Q: The target is a transcription elongation factor from Roseobacteraceae: MDKSVLKTRLLELTRADYEAAREKYETLVAEARVTGDEPLDHDQQSRAESNGELAAAWDEAMHDDEARLRRLNEIDFGAKDEVTAGAAVELDGRMLVVCVATPEFDLDGRKVMGISPAAPIFRAMRGLGAGDSFEFNDTRHEITAVY

The starting antibody Fv, numbered sequentially along each chain, is: VH: EVKLEESGGGLVQPGGSMKLSCAASGFGANLSEVDWVRQSPEKGLEWVAEITVLPDKTAIHYAESVKGRFTVSRDDSKSSVYLQMNSLRAEDTGIYYCSGFLGSYWGQGTLVTVSA VL: QVVLTQSPGIMSASPGEKVTITCSASSSVSFFYWFQQKPGTSPKLWIYSASNLESGVPARFRGSGSGTSYSLTISRMEAEDAATYYCQQILYRPYTFGGGTKLEIK

The predicted pose of the binder on its target:
Amino acid sequence: MDKSVLKTRLLELTRADYEAAREKYETLVAEARVTGDEPLDHDQQSRAESNGELAAAWDEAMHDDEARLRRLNEIDFGAKDEVTAGAAVELDGRMLVVCVATPEFDLDGRKVMGISPAAPIFRAMRGLGAGDSFEFNDTRHEITAVY
Amino acid sequence: EVKLEESGGGLVQPGGSMKLSCAASGFGANLSEVDWVRQSPEKGLEWVAEITVLPDKTAIHYAESVKGRFTVSRDDSKSSVYLQMNSLRAEDTGIYYCSGFLGSYWGQGTLVTVSA
Amino acid sequence: QVVLTQSPGIMSASPGEKVTITCSASSSVSFFYWFQQKPGTSPKLWIYSASNLESGVPARFRGSGSGTSYSLTISRMEAEDAATYYCQQILYRPYTFGGGTKLEIK
């Protein structure tokens, strides 16, 4: 596993989330600015208030994505032999990466998912290595590799 | 940790051209996002251009003062980003930095002097 | 474009003094950075998203503000804090910087 390629992919996906959130925020703010001089009717005013609330939500999303980008950058993705931050863990035919939470994505024909250190499954397997087993949600799992 | 290094600066006459390079090295030396920022005593720090790699496109933006004269490009095989500067003017004089990852990484800068 | 106005342009402080540097934006912005620069070096990210200290920044630094009004505060000035500080907004292109505040030690 080339973990610099993995880190690059995680950063690209997370940067895309950040840019999408910024674009939605800019659109909502621009719509609020072009409503004109005249008093709004009830429907127009209700939409303006809803757009303001949506803009605030997308602003929060932008800040959350920035925090995820910076955390990814701080994590040491160097080779690991135990489940810790920066480790890629083979489990149940897929790869879990201890970093930040992400949706599942494909990398070099593998299914990969980022998990945060706050995730319950990380707590269940923290410090374990290849060949170790653990129980999670009444199911026994075996770690087949750690990178 | 990523290291950035600018090169290619020097003295150039007004109307001339110059190409700057920003080379990245180190673990995770991806250039998914690079900004060019310049600094002069008259104008302080001034954002110049941005290049960002997204899953479905590469986004490039320029400051109005350089649009049409400057072009950003990248070469992933060399982990490098370039700033092609044409039709240079005295007000383009300054130290040019490349900056990455939302301002977390900066090179040491390369001086560009535009003088007759 | 969004204009950032820093105040003061130059100031001095004795060791142990509280320092406040301000940055005012011409329109509301929600992404606001502070950089520290010492002579002969490049800028260093110091505070991101108005209030988050970059790794390695001493805890005596604090960023605050929202909308159009932002500040950087040093609770107790130390000699190593002498530098020029720049604010930047990165919400709207062009990503504008403030004019800088040169902070000197007495």

A: All structures and binding effects here come from computation, not measurement.

Q: The first round is heavy-chain Leu54Lys + Phe101Lys. Leu54 rests on target Arg15 and Ala16, and Phe101 on target Leu11, Leu69, Arg70 and Asn73. Is this an upgrade?

A: No, a large predicted downgrade, with no reliable pose. Both swaps put positive charge beside target arginines and remove hydrophobic surface, so either could be responsible.

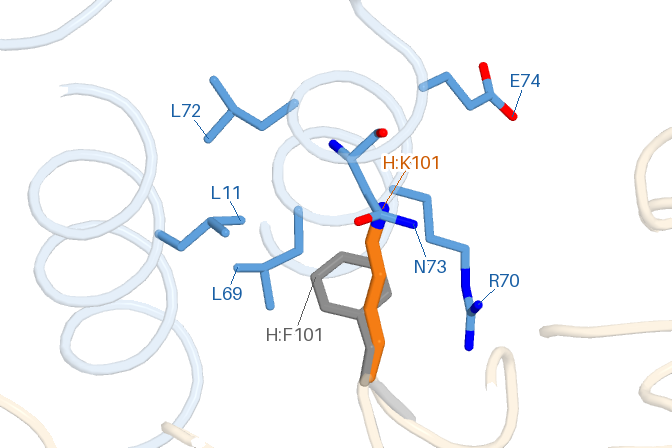
Heavy-chain Phe101Lys is overlaid on the parent's pose near target Leu11, Leu69, Arg70 and Asn73, with the old side chain gray, the new orange and the target blue. Only one of the repeated predictions is pictured each time, with dashes for its possible hydrogen bonds; some don't hold up in repeat predictions, and the text doesn't count them.

Q: Take heavy-chain Phe27Met + Leu102Phe with light-chain Tyr33Lys + Ile90Val. On the target, Phe27 contacts Lys3, Ser4, Lys7 and Phe77, Leu102's backbone hydrogen-bonds to Arg70, Tyr33 bonds to Glu66 and Arg70, and Ile90 grazes Tyr18 and Arg22. Can this be regarded as beneficial?

A: No, it is predicted to be severely detrimental. The model finds no convincing placement, and blame cannot be divided among the swaps.

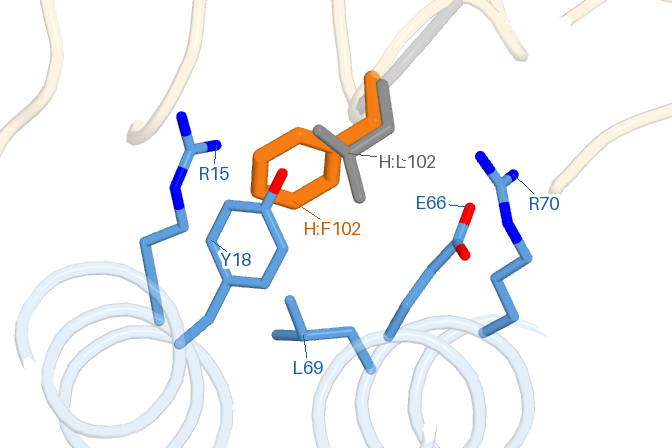
Heavy-chain Leu102Phe is overlaid on the parent's pose near target Tyr18, Glu66, Leu69 and Arg70.

Q: Heavy-chain Val53 skims target Glu12, and light-chain Phe31 lies against target Tyr18, Met62, His63 and Glu66. In which direction does Val53Lys + Phe31Arg push binding?

A: Upward, by prediction, and this becomes the parent sequence. Arg31 forms salt bridges with target Asp59 and Glu66, hydrogen-bonds to Asp59's backbone and keeps Met62 and His63, while Lys53 still only skims Glu12. Matching the acidic patch plausibly helps, though neither swap is isolated.

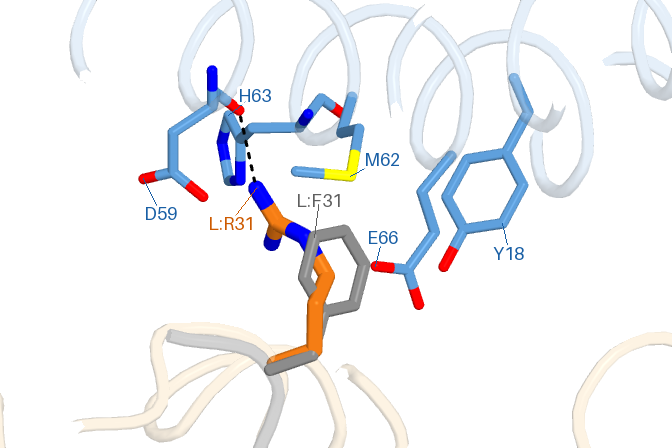
Light-chain Phe31Arg is shown with target Asp59, Met62, His63 and Glu66.

Q: Light-chain Tyr48 leans on target Arg70, and Ser49 hydrogen-bonds to target Glu66. What is your verdict on Tyr48Met + Ser49Arg: a help, a hindrance or neither?

A: A predicted hindrance. Met48 still meets Arg70, while Arg49 trades Glu66 for a salt bridge to target Asp59 and a hydrogen bond to His63. Light-chain Arg31 already pairs with Asp59, so another arginine may be redundant, or the lost ring may matter.

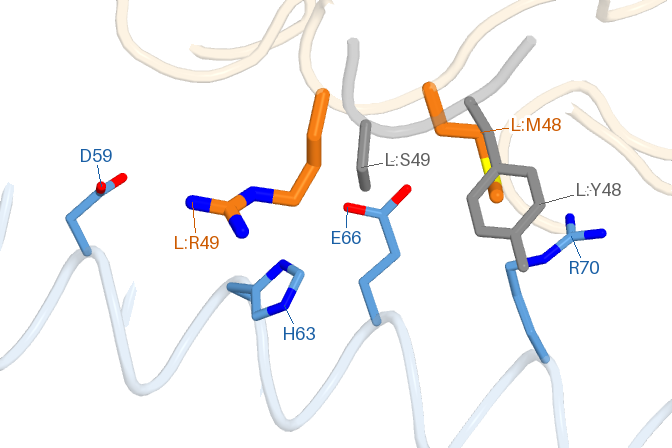
Light-chain Tyr48Met + Ser49Arg is shown with target Asp59, His63, Glu66 and Arg70.

Q: Heavy-chain Lys53 brushes target Glu12, and Phe101 now sits on target Leu11 and Asn73. Is Lys53Val + Phe101Lys an upgrade?

A: No, a steep predicted downgrade, with no dependable pose. The starting design accommodates Val53, so suspicion falls on Lys101, whose charge probably suits this partly hydrophobic site poorly.

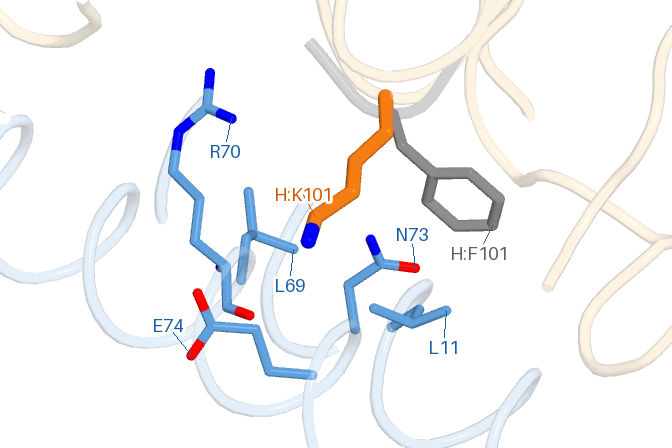
Heavy-chain Phe101Lys is overlaid on the parent's pose near target Leu11, Leu69, Arg70 and Asn73.

Q: With that same ring on target Leu11 and Asn73, can heavy-chain Phe101Ile alone be regarded as beneficial?

A: No, it is predicted to be inconsequential, and the parent stays. Ile101 keeps both partners, suggesting that hydrophobic bulk suffices without an aromatic ring.

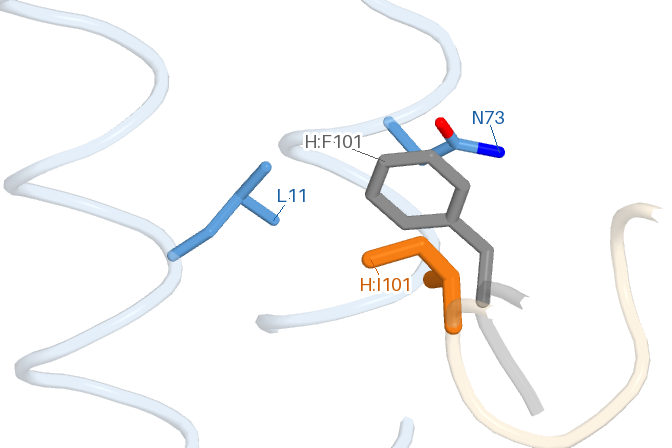
Heavy-chain Phe101Ile is shown with target Leu11 and Asn73.

Q: Consider heavy-chain Thr52Ile + Lys53Val with light-chain Arg31Phe + Asn52Tyr. On the target, Thr52 touches Arg15, Lys53 grazes Glu12, and Arg31 bridges to Asp59 and Glu66; Asn52 has no lasting partner. Which way does binding go?

A: Nowhere; the prediction stays about level, and the parent is kept. Ile52 holds Arg15, Val53 grazes Glu12, Tyr52 stays unengaged, and Phe31 regains its earlier packing. The salt bridges thus seem dispensable in this combination, perhaps because the other swaps compensate.

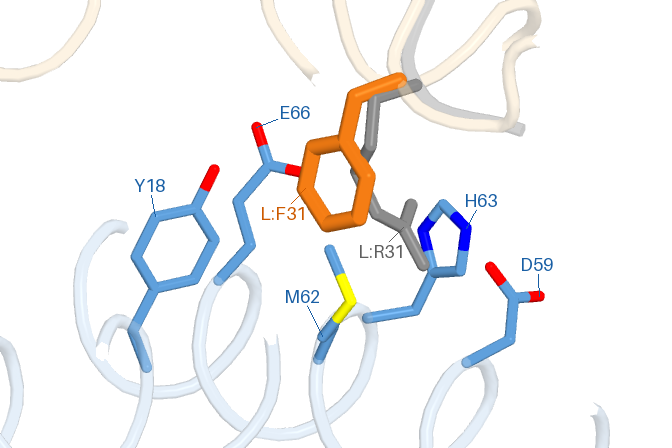
Light-chain Arg31Phe is shown with target Tyr18, Met62, His63 and Glu66.

Q: Light-chain Tyr33 hydrogen-bonds to target Glu66 and Arg70 and presses against Glu66. Is Tyr33Gln a help, a hindrance or neither?

A: A predicted help, giving a new parent sequence. Gln33 keeps only the Arg70 bond. Elsewhere, heavy-chain Glu50 gains a salt bridge to target Arg15, while heavy-chain Leu102 loses its backbone bond to Arg70. The local contacts do not explain the gain; the interface may be settling differently.

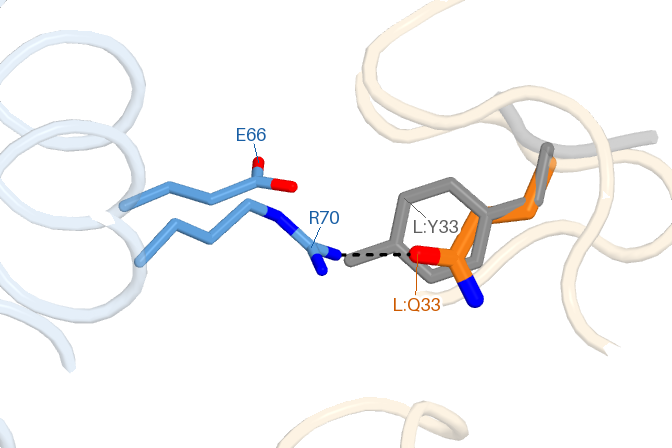
Light-chain Tyr33Gln is shown with target Glu66 and Arg70.

Q: Heavy-chain Gly28 hydrogen-bonds through its backbone to target Ser4, and Leu54 covers target Arg15 and Ala16. Is Gly28Phe + Leu54Arg an upgrade?

A: No, a major predicted downgrade, without a credible pose. The ring may crowd the target helix, or Arg54 may repel Arg15, as lysine might in the first round.

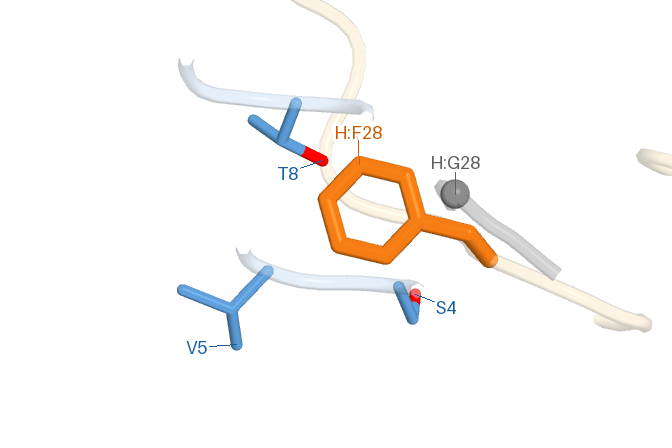
Heavy-chain Gly28Phe is overlaid on the parent's pose near target Ser4, Val5 and Thr8.

Q: Heavy-chain Ala29 has no stable contact, and Lys53 now rests on target Glu12. Can Ala29Arg + Lys53Asp be regarded as beneficial?

A: No, it is predicted to be strongly detrimental, and the placement is uncertain. Asp53 would face a like charge in Glu12, and Arg29 adds bulk near a basic stretch of the target; either might contribute.

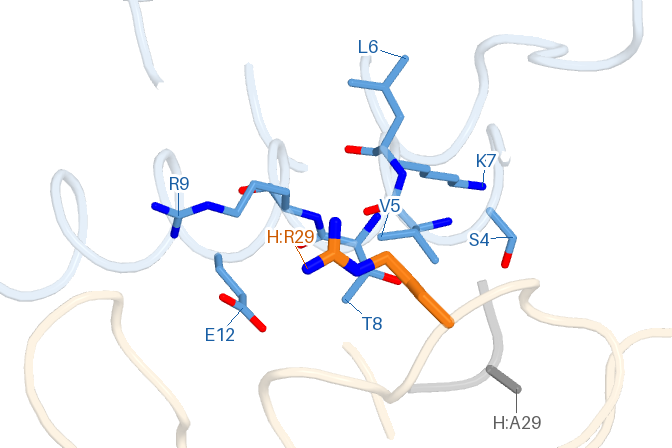
Heavy-chain Ala29Arg is overlaid on the parent's pose near target Lys7, Thr8, Arg9 and Glu12.

Q: Heavy-chain Leu54 still lies on target Arg15 and Ala16. In which direction does Leu54His push binding?

A: Predicted binding stays put, as does the parent. His54 keeps Ala16 and exchanges Arg15 for target Glu19. Histidine is mostly neutral, which may be why it is tolerated when variants with lysine or arginine here are not.

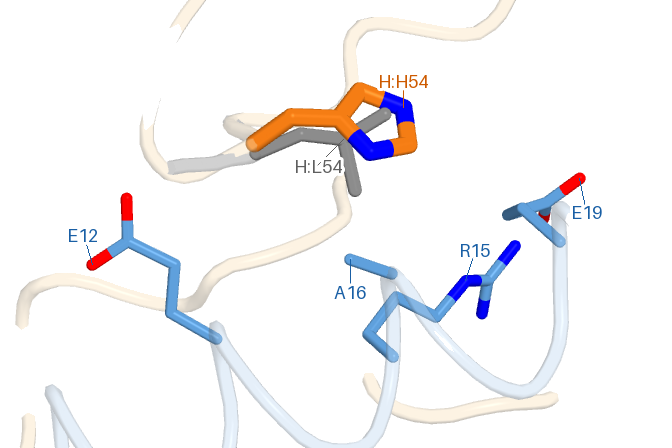
Heavy-chain Leu54His is shown with target Arg15, Ala16 and Glu19.

Q: Heavy-chain Pro55 nestles against target Glu12, Leu13 and Ala16, and light-chain Ile90 brushes target Tyr18 and Arg22. What is your verdict on Pro55Asp + Ile90Lys?

A: A hindrance, in the model. Asp55 bridges to target Arg9 and keeps Leu13, and Lys90 only grazes Tyr18. Heavy-chain Phe27 comes away from target Lys3, Ser4 and Lys7, a loss that may outweigh the new bridge.

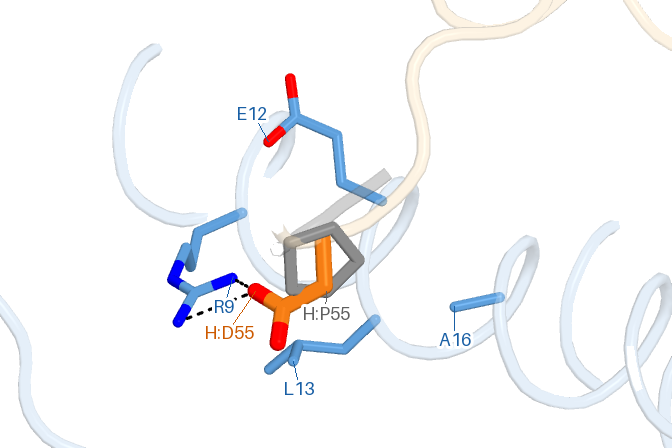
Heavy-chain Pro55Asp is shown with target Arg9, Glu12, Leu13 and Ala16.

Q: Next is heavy-chain Gly28Val + Glu33Asp + Phe101Ile with light-chain Gln33Tyr. On the target, Gly28 bonds to Ser4, Glu33 bridges to Arg15, Phe101 touches Leu11, Leu69, Arg70 and Asn73, and Gln33 bonds to Arg70. Is this an upgrade?

A: Yes, a predicted upgrade, and the new parent sequence. Val28 fits against target Lys7, Thr8 and Leu11, Asp33 preserves the Arg15 bridge, Ile101 contacts Leu69 and Asn73, and Tyr33 recovers Glu66. Heavy-chain Leu102 also gains target Tyr18 and Leu69. Added packing is a plausible cause, but no single swap can claim it.

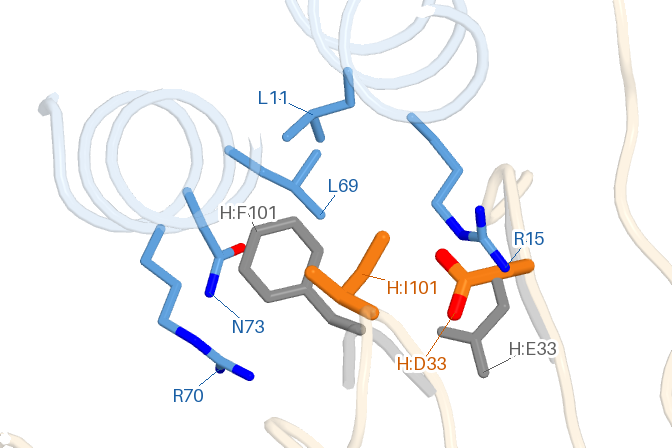
Heavy-chain Glu33Asp + Phe101Ile is shown with target Leu11, Arg15, Leu69 and Asn73.

Q: Heavy-chain Asn30 makes only glancing contact with target Thr8. Can Asn30Asp be regarded as beneficial?

A: No, it is predicted to be highly detrimental. Asp30 moves against target Leu11, while heavy-chain Val28 loses Thr8 and Leu11, and Phe27 loses target Lys3. A charge on that hydrophobic surface probably unsettles the loop.

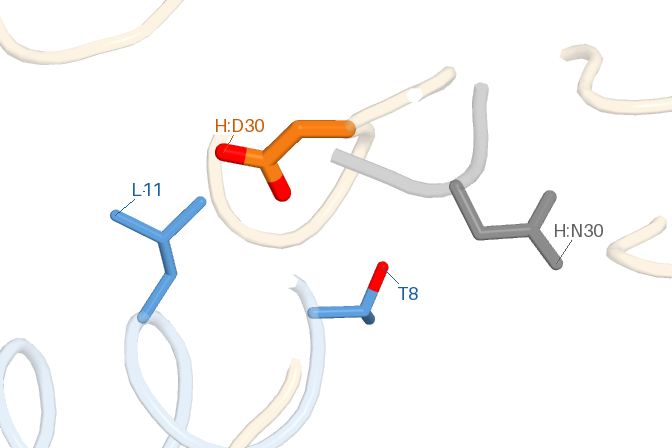
Heavy-chain Asn30Asp is shown with target Thr8 and Leu11.

Q: Which design comes out best?

A: The one with heavy-chain Gly28Val + Glu33Asp + Val53Lys + Phe101Ile and light-chain Phe31Arg, predicted to be far better than the start: VH: EVKLEESGGGLVQPGGSMKLSCAASGFVANLSDVDWVRQSPEKGLEWVAEITKLPDKTAIHYAESVKGRFTVSRDDSKSSVYLQMNSLRAEDTGIYYCSGILGSYWGQGTLVTVSA VL: QVVLTQSPGIMSASPGEKVTITCSASSSVSRFYWFQQKPGTSPKLWIYSASNLESGVPARFRGSGSGTSYSLTISRMEAEDAATYYCQQILYRPYTFGGGTKLEIK

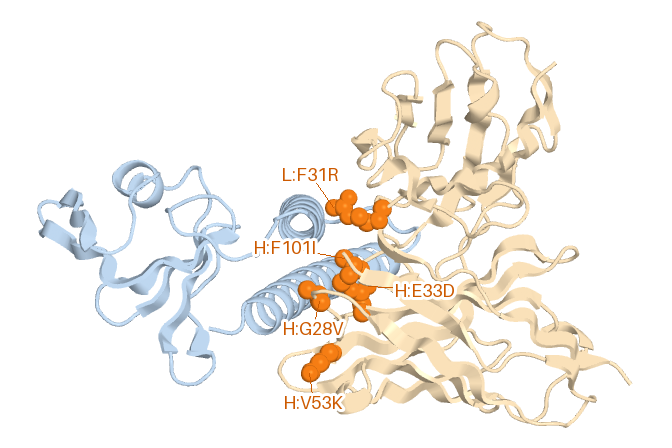
The whole final complex shows the target in pale blue, the binder in pale orange and side chains that differ from the start as orange spheres.

Q: What does this target want from a binder?

A: The predictions favor hydrophobic packing along its helices. Heavy-chain Phe27 and Val28 cover the target's Lys3 to Leu11 stretch, isoleucine or phenylalanine at heavy-chain 101 meets target Leu69 and Asn73, and heavy-chain Leu102 reaches target Tyr18 and Leu69.

Polar partners complete the favored interface: an acid at heavy-chain 33 for target Arg15, and hydrogen bonds to target Arg70 from heavy-chain Ser104 and tyrosine or glutamine at light-chain 33. Light-chain Arg31 suits target Asp59, though phenylalanine works in one combination.

The clearest thing to avoid is aspartate at heavy-chain 30. Positive charge at heavy-chain 54 or 101 and an acid at heavy-chain 53 also look unfavorable, though they appear only alongside other swaps. A new salt bridge is no guarantee of better predicted binding, especially when existing packing is lost.